Engineer: The target is YjaB, a putative N-acetyltransferase, and the binder is a 92-residue minibinder.

Target sequence: MIRPFEYRDMECLLSIWLSASIKAHDFIDASYWQSHTKMMRNVYIPASVTYVIEGSSGVQGFYSLMSDQLAALFVDPAHQGKGLGKQLIGHAKLLRNELKLAVYKANTPSVAFYQSQGFKWVKEQSDPQTGCVEYLMTWRRRIPIPFKN

Starting binder: MEELRDLLSFSKEGDEDGGFIFARRLFAALRRAGVRDAEELRAFLREAAREDPEFREAIEELDEFFASFPGKPIDELEELFLRSLAHFMRSQ

A model of the two together, with the target as the first chain:
Amino acid sequence: MIRPFEYRDMECLLSIWLSASIKAHDFIDASYWQSHTKMMRNVYIPASVTYVIEGSSGVQGFYSLMSDQLAALFVDPAHQGKGLGKQLIGHAKLLRNELKLAVYKANTPSVAFYQSQGFKWVKEQSDPQTGCVEYLMTWRRRIPIPFKN
Amino acid sequence: MEELRDLLSFSKEGDEDGGFIFARRLFAALRRAGVRDAEELRAFLREAAREDPEFREAIEELDEFFASFPGKPIDELEELFLRSLAHFMRSQ
């Protein structure tokens, strides 16, 4: 069940974010992600529109939006590979006509996932904090060209 | 002070305009208050943190974020903060 974030979810959400970030990014020190936990808790998550996906064991993943930016999409590593990411992104698509994101080039599984969900590569750029190459990708809802009568 | 609190409260209520709109509105309010650089910004944030216990931790994290950019003018600080929002956009 996908529902809006509630403050009682915060610590579980941060645990998922931290563990998934470290697991997906072996090319970046774990200390980088750990050092951002307070900024996530106190600034980024409160400043965003966040939805969680909840299963029988509790919150298993989430996504966050900042305007048309898909600022975060994370699934608990224990529950990855079960279509939860697809469900989350499908829900985000209900809220926006366009979604934009950045994903590290070296995170090959996530690049492939976003391509499978209809995101198109736009450009690559360097992340100034990590030095790693990231891809900017977009999805846009297909809207027929209107006809004048 | 009240503008910052209102902005943080609106973000909590799930405003679809999200963090980039928050950041733009924050910096517009800072410019209206006469904040021109990192030192003035940090002084403003420290005062706001003393006066607002509900948002004190968030304001203190913002203060610490800007501690890394001494001497930077307000326009560069806005760009650096908007860039920092993109860093948490790293997906699974």
């Amino acid at each position: 069940m996908i529902r809006p974030f509630e403050y009682r979810d915060m610590e579980c959400l941060l645990s998922i974010w931290l563990s998934a970030s470290i697991k997906a990014h072996d090319f970046i020190d774990a200390s980088y992600w750990q050092s951002h936990t307070k900024m996530m808790r106190n600034v980024y998550i409160p400043a965003s529109v966040t939805y969680v996906i909840e299963g029988s064991s509790g919150v298993q993943g989430f996504y966050s939006l900042m305007s048309d930016q898909l600022a975060a999409l994370f699934v608990d590593p224990a529950h990855q590979g079960k279509g939860l990411g697809k469900q989350l992104i499908g829900h985000a698509k209900l809220l926006r006509n366009e979604l934009k994101l950045a994903v590290y080039k070296a995170n090959t599984p996530s690049v492939a996932f976003y391509q499978s969900q209809g995101f198109k590569w736009v450009k690559e750029q360097s992340d100034p904090q990590t030095g790693c190459v990231e891809y900017l990708m977009t999805w846009r809802r297909r809207i027929p060209i209107p006809f004048k009568n | 002070m009240e503008e910052l609190r209102d902005l943080l409260s609106f973000s909590k209520e799930g405003d679809e305009d999200g963090g980039f709109i928050f950041a733009r509105r924050l910096f517009a309010a800072l410019r209206r208050a006469g904040v021109r650089d990192a030192e003035e910004l940090r002084a403003f944030l420290r005062e706001a943190a003393r006066e607002d216990p509900e948002f004190r931790e968030a304001i203190e994290e913002l203060d610490e974020f800007f501690a890394s950019f001494p001497g930077k003018p307000i326009d560069e600080l806005e760009e650096l903060f908007l860039r920092s929002l993109a860093h948490f956009m790293r997906s699974q």

Where does the binder sit?

Analyst: Its site covers a largely helical stretch of the target from Lys38 to Ala47, strand residues including Met66 and Ala71, and the loop around Pro128. Every structure and outcome here is predicted, with no binding measurements involved. Each trial makes one or two swaps in the template, meaning the best binder so far.

Engineer: What does F65N+F88N do to the starting design?

Analyst: It ranks lower and is set aside. In the template, binder Phe65 in helix 4 rests on target Met39, while Phe88, in the tail loop, nestles among target Met40, Tyr44, Met66, Ala71 and Ala72. The variant has no reliable placement. Small, polar asparagines probably suit these greasy surfaces poorly, though neither swap is isolated.

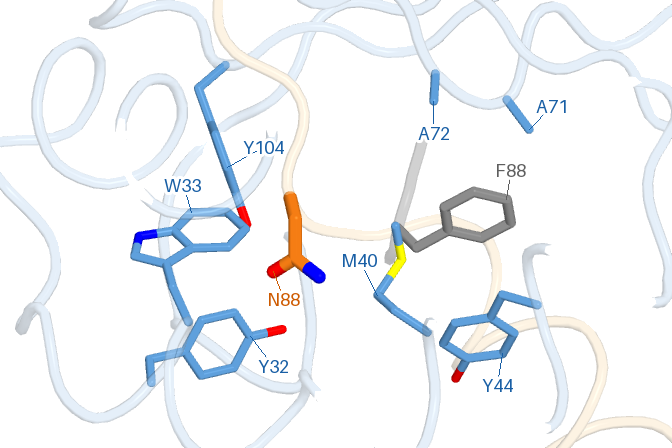
F88N, overlaid on the earlier pose, with the old side chain gray, the new one orange and target residues including Met40, Tyr44 and Ala71 blue. These views use one predicted model apiece and draw its polar contacts as dashes; a bond that most other predictions lack is treated as absent in the text.

Engineer: How about F81Y+S84L, in helix 5?

Analyst: Predicted binding is weaker, so the template stays. Binder Phe81 grazes target Met39 and Val43, and Ser84 hydrogen-bonds to target Tyr44. Leucine lacks serine's hydroxyl, while tyrosine adds one beside nonpolar residues. Either could hurt, but the variant's pose is too uncertain to tell.

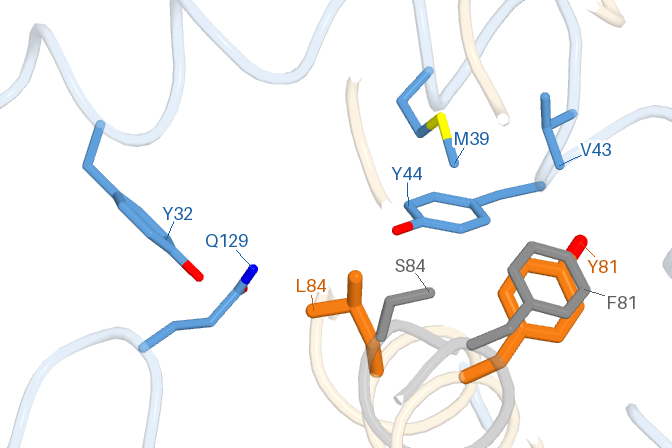
F81Y+S84L, with target Met39, Val43 and Tyr44.

Engineer: And E61A, in helix 4?

Analyst: It ranks far higher and becomes the template. Binder Glu61 lies against target Lys38 without a salt bridge; alanine meets both Lys38 and Met39. Nearby, binder Glu57 gains a salt bridge to target Arg41 and a hydrogen bond to Asn42, although binder His87 loses target Asp127. A small, helix-favoring residue plausibly lets this helix settle more comfortably.

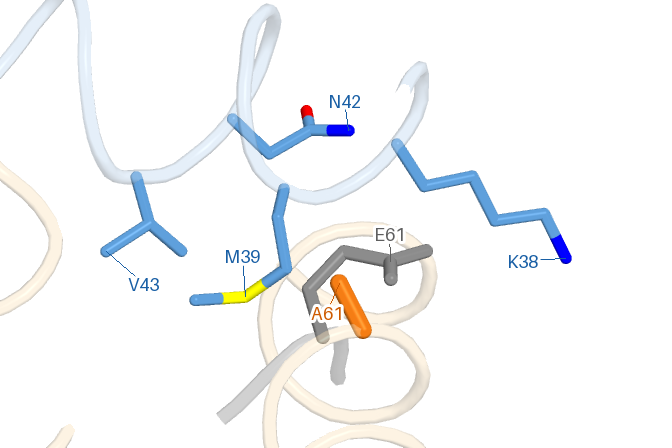
E61A, with target Lys38, Met39, Asn42 and Val43.

Engineer: What happens with M89G, in the tail?

Analyst: The modelled interface improves, and the swap is kept. In the current template, binder Met89 touches target Trp17 and Met40. Glycine gives that up for a backbone hydrogen bond with target Ala71. Methionine makes that bond in the starting design, so glycine isn't required, but its flexibility may make the pairing easier.

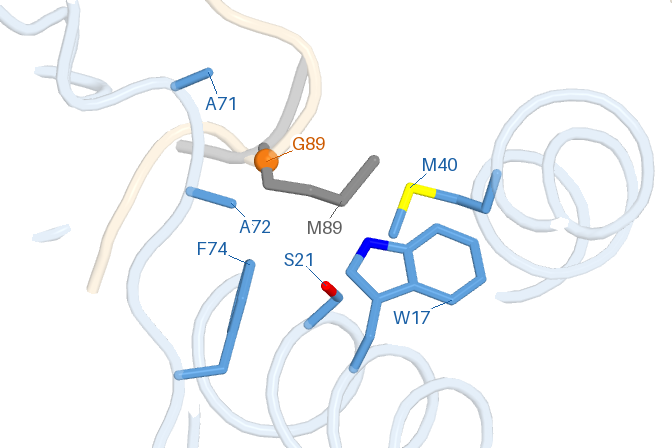
M89G, with target Trp17, Met40 and Ala71.

Engineer: What about S11A, in the loop after helix 1?

Analyst: The ranking hardly moves, and serine stays. Binder Ser11 skims target Pro46 and Ala47, whereas alanine sits more firmly on Ala47. Binder Glu57 meanwhile loses its links to target Lys38, Arg41 and Asn42, perhaps offsetting that small nonpolar gain.

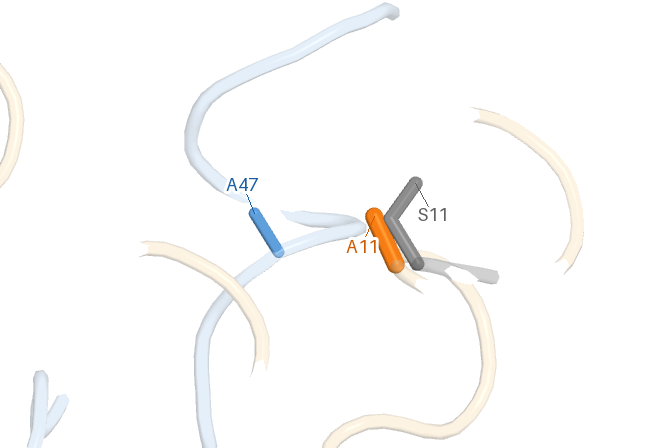
S11A, with target Ala47.

Engineer: How does D17T+F88I fare?

Analyst: It is predicted to bind more weakly and is dropped. Binder Asp17, in helix 2, hydrogen-bonds to target Ser67; threonine finds no lasting partner. Binder Ile88 keeps target Met40, Tyr44, Ala71 and Ala72 and adds a backbone bond to Ala71, but misses Ile45, Ser48, Ser64 and Met66, which phenylalanine reaches. An underfilled pocket is a reasonable inference, though the lost Ser67 bond may contribute.

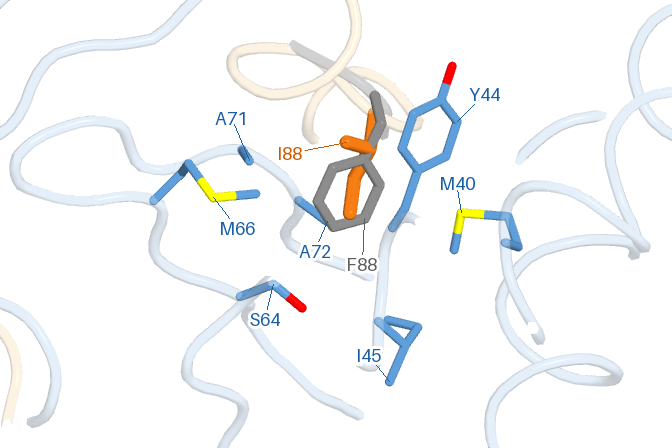
F88I, with target Met40, Tyr44, Ile45, Ser64 and Met66.

Engineer: And Q92L, at the binder's C-terminus?

Analyst: Predicted binding is about the same, so the template keeps glutamine. Both residues pair with the backbone of target Leu73. Leucine trades a hydrogen bond to target Ser110 for nonpolar contact with Val75 and Phe113, and binder Glu57 again loses its links. The gains and losses may cancel.

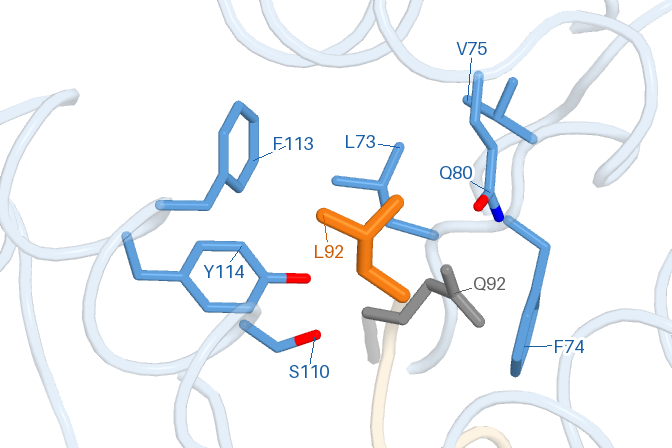
Q92L, with target Leu73, Val75, Ser110 and Phe113.

Engineer: What comes of G14L, in the loop before helix 2?

Analyst: It ranks level with the template and isn't adopted. Binder Gly14 only brushes target Pro46 and Val49, and leucine makes no persistent contact. The added hydrophobic side chain apparently has nothing to bury itself against.

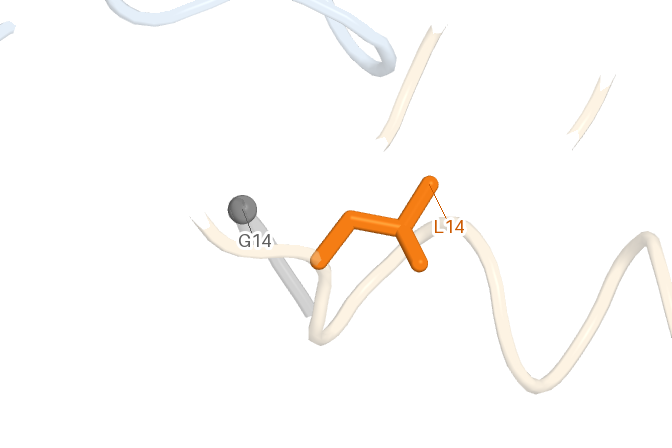
G14L, with the old binder overlaid on the new pose and no target residue near enough to draw.

Engineer: What does F65T do?

Analyst: The design is less likely to bind, by the model, so phenylalanine stays. Its ring lies against target Met39, which threonine scarcely reaches, and binder Glu57 loses its links too. Those also vanish in neutral trials, which points to the lost Met39 packing as the likelier cause. Methionine's flexible, sulfur-containing side chain is generally a good partner for an aromatic ring.

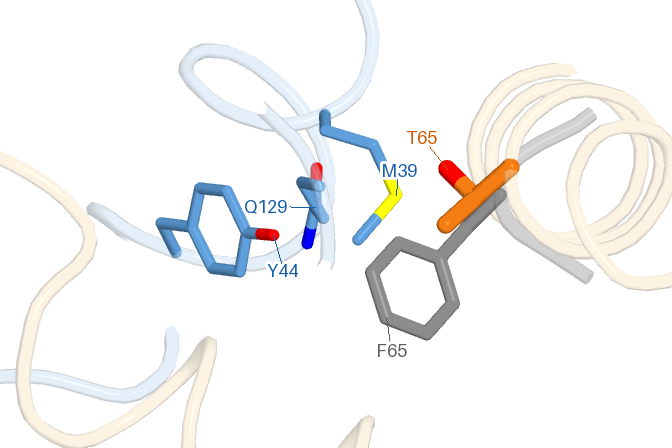
F65T, with target Met39, Tyr44 and Gln129.

Engineer: How about L7F+F69M?

Analyst: This pair is predicted to bind more tightly, and both swaps enter the template. In helix 1, binder Leu7 has no stable contact, but phenylalanine reaches target Val43. Binder loop residue Phe69 grazes target Gln129, while methionine holds no contact. Binder Phe10 and Lys12 also engage target Ala47 and Pro46, respectively, as binder Gly19 and Glu57 lose contacts. Covering nonpolar Val43 is an appealing explanation, but the credit belongs to the pair.

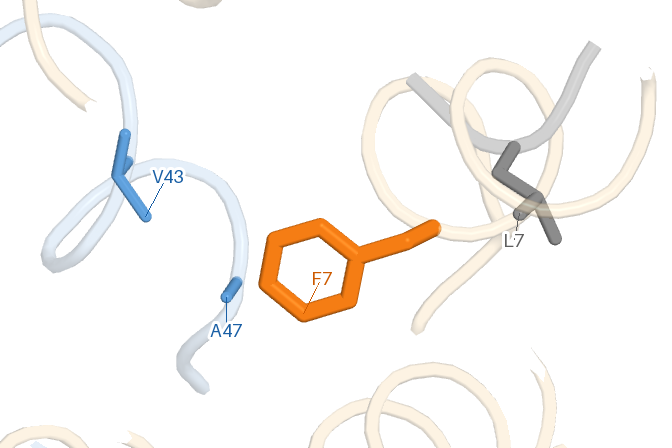
L7F, with target Val43 and Ala47.

Engineer: What about S68R, in helix 4?

Analyst: There is no appreciable change in rank, and the template stands. Binder Ser68 has no regular partner; the longer arginine hydrogen-bonds to target His36, while binder Arg90 slips off target Ala102. A polar bond that competes with water may bring little net benefit.

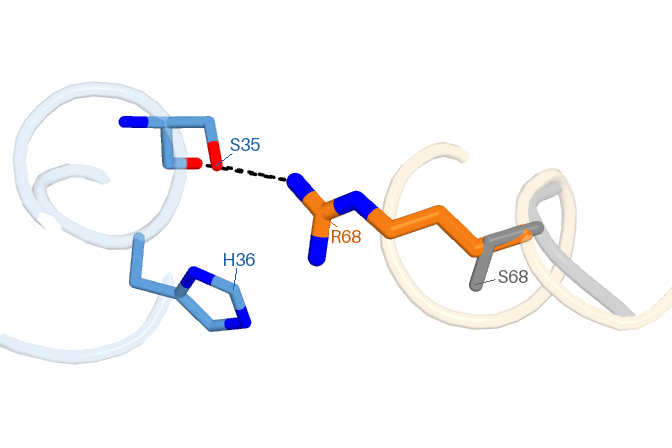
S68R, with target Ser35 and His36.

Engineer: And K12G?

Analyst: It is about as likely to bind, by the model, and lysine stays. Binder Lys12, in a loop, lies along target Pro46 through Val49 and hydrogen-bonds to the Pro46 backbone. Glycine loses the packing but bonds to Pro46 through its own backbone, suggesting that the long side chain is dispensable.

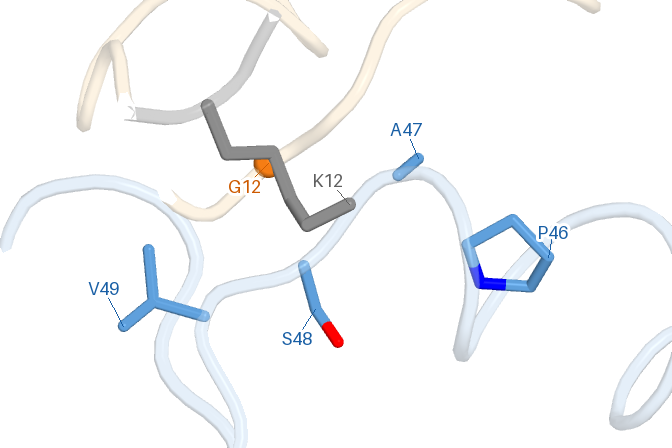
K12G, with target Pro46, Ala47, Ser48 and Val49.

Engineer: How does H87Y, in the tail, compare?

Analyst: The modelled interface is no better or worse overall, so histidine remains. Binder His87 touches target Ala102, and tyrosine extends to Leu101 and Leu136. Binder Arg83 exchanges its hydrogen bond to target Ser126 for a salt bridge with Asp127. The contacts don't explain why the wider packing brings no gain.

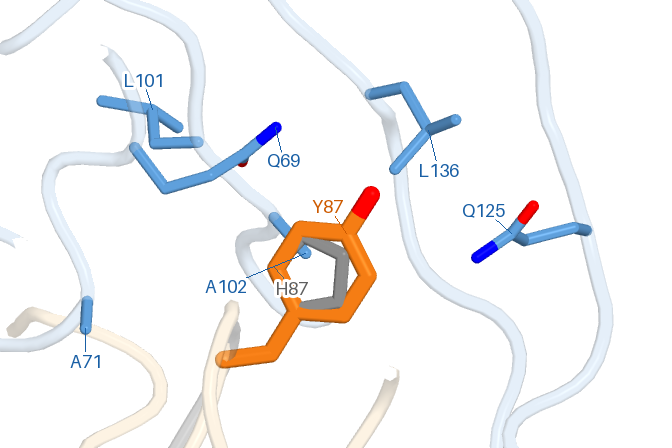
H87Y, with target Leu101, Ala102 and Leu136.

Engineer: R90E reverses a charge in the tail. What follows?

Analyst: Predicted binding holds roughly steady, and the swap isn't kept. Binder Arg90 forms salt bridges with target Asp127 and Glu134 and leans on Ala102 and Tyr104. Glutamate instead meets target Leu73, Val103 and Tyr114, with a backbone hydrogen bond to Asn107. Neighboring contacts shift too, so the tail seems to compensate by rearranging.

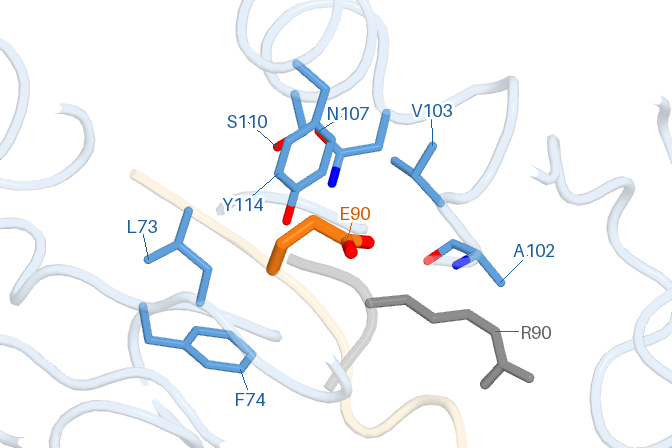
R90E, with the old binder overlaid on the new pose beside target Leu73, Val103, Asn107 and Tyr114.

Engineer: What is the result of L80V+S84I, in helix 5?

Analyst: The modelled interface deteriorates, leaving the template unchanged. Binder Leu80 rests on target Pro128, while the shorter valine merely brushes Gln129. Binder Ile84 still touches target Tyr44 but loses serine's hydrogen bond, and binder His87 picks up target Leu101. Both trials replacing Ser84 rank lower, consistent with a useful hydroxyl, but each includes another swap.

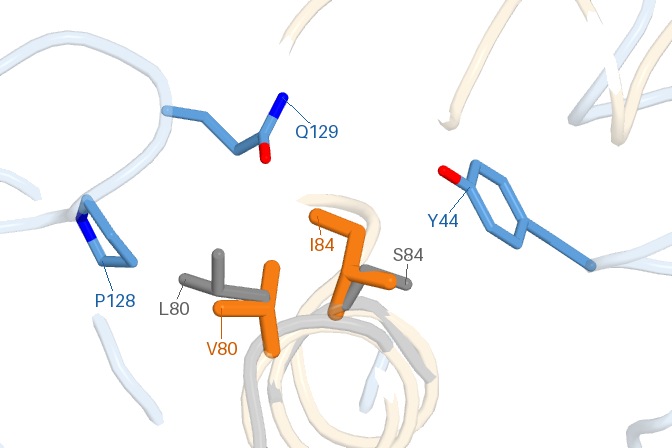
L80V+S84I, with target Tyr44, Pro128 and Gln129.

Engineer: And E16N, just before helix 2?

Analyst: It ranks much the same and isn't carried forward. Binder Glu16 touches target Arg96 and pairs with the backbone of Ser67. Asparagine maintains neither contact, but binder Asp17 gains packing against target Ser67, which may compensate.

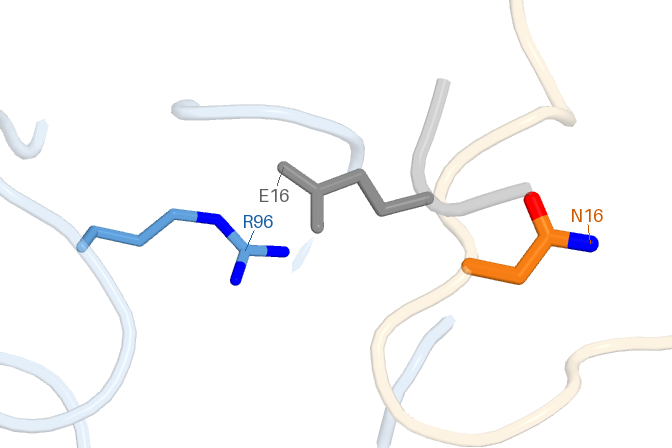
E16N, with target Arg96.

Engineer: What about F7W+R83Q?

Analyst: Weaker binding is predicted, so neither swap is kept. Binder Trp7 retains target Val43 and adds Ala47, but the adjacent loop shifts: binder Ser11 replaces Phe10 on Ala47, and binder Lys12 loses its bond to target Pro46. In helix 5, binder Gln83 keeps target Pro128 but lacks arginine's hydrogen bond to the Ser126 backbone. Crowding by the larger ring, the lost bond, or both could be responsible.

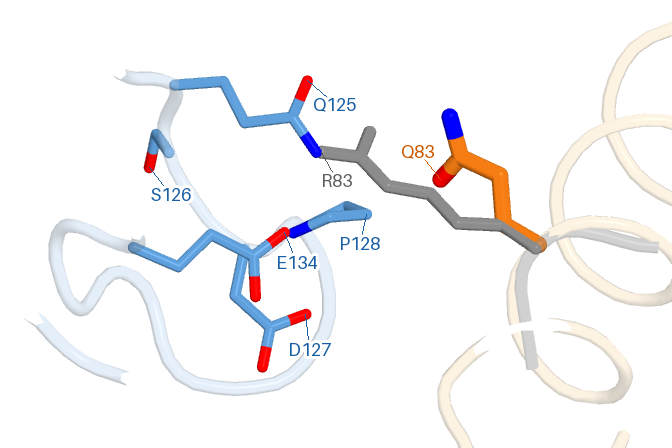
R83Q, with target Ser126, Asp127 and Pro128.

Engineer: Which design ranks highest overall?

Analyst: The one carrying L7F+E61A+F69M+M89G. It ranks far higher than the start, and its interface is predicted with confidence.

Its sequence: MEELRDFLSFSKEGDEDGGFIFARRLFAALRRAGVRDAEELRAFLREAAREDPEFREAIEALDEFFASMPGKPIDELEELFLRSLAHFGRSQ

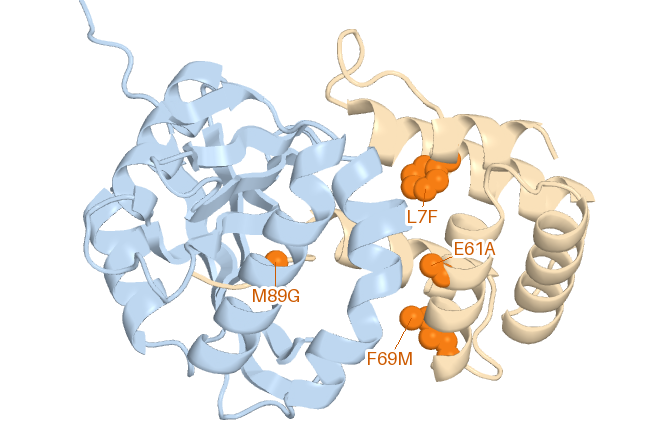
The whole final complex, with the target pale blue, the binder pale orange and side chains that differ from the start as orange spheres.

Engineer: So what does this target want from a binder?

Analyst: The predictions favor nonpolar coverage of its helical stretch and the adjoining pocket. That means phenylalanine at binder position 65 against target Met39 and, on evidence from paired swaps, at 88 among target Met40, Tyr44 and Ala71, and at 7 against target Val43. They favor small residues elsewhere: alanine at 61, beside target Lys38 and Met39, and glycine at 89, pairing with the target's Ala71 backbone.

More tentatively, they favor keeping binder Ser84 bonded to target Tyr44, Asp17 to target Ser67 and Arg83 to target Ser126, with Leu80 on target Pro128. They disfavor glutamate at 61, smaller or polar replacements for Phe65 and probably Phe88, and possibly bulky nonpolar residues at 84. Binder positions 11, 12, 14, 16, 68, 87, 90 and 92 each tolerate the swap tried, so an extra contact there need not mean stronger predicted binding.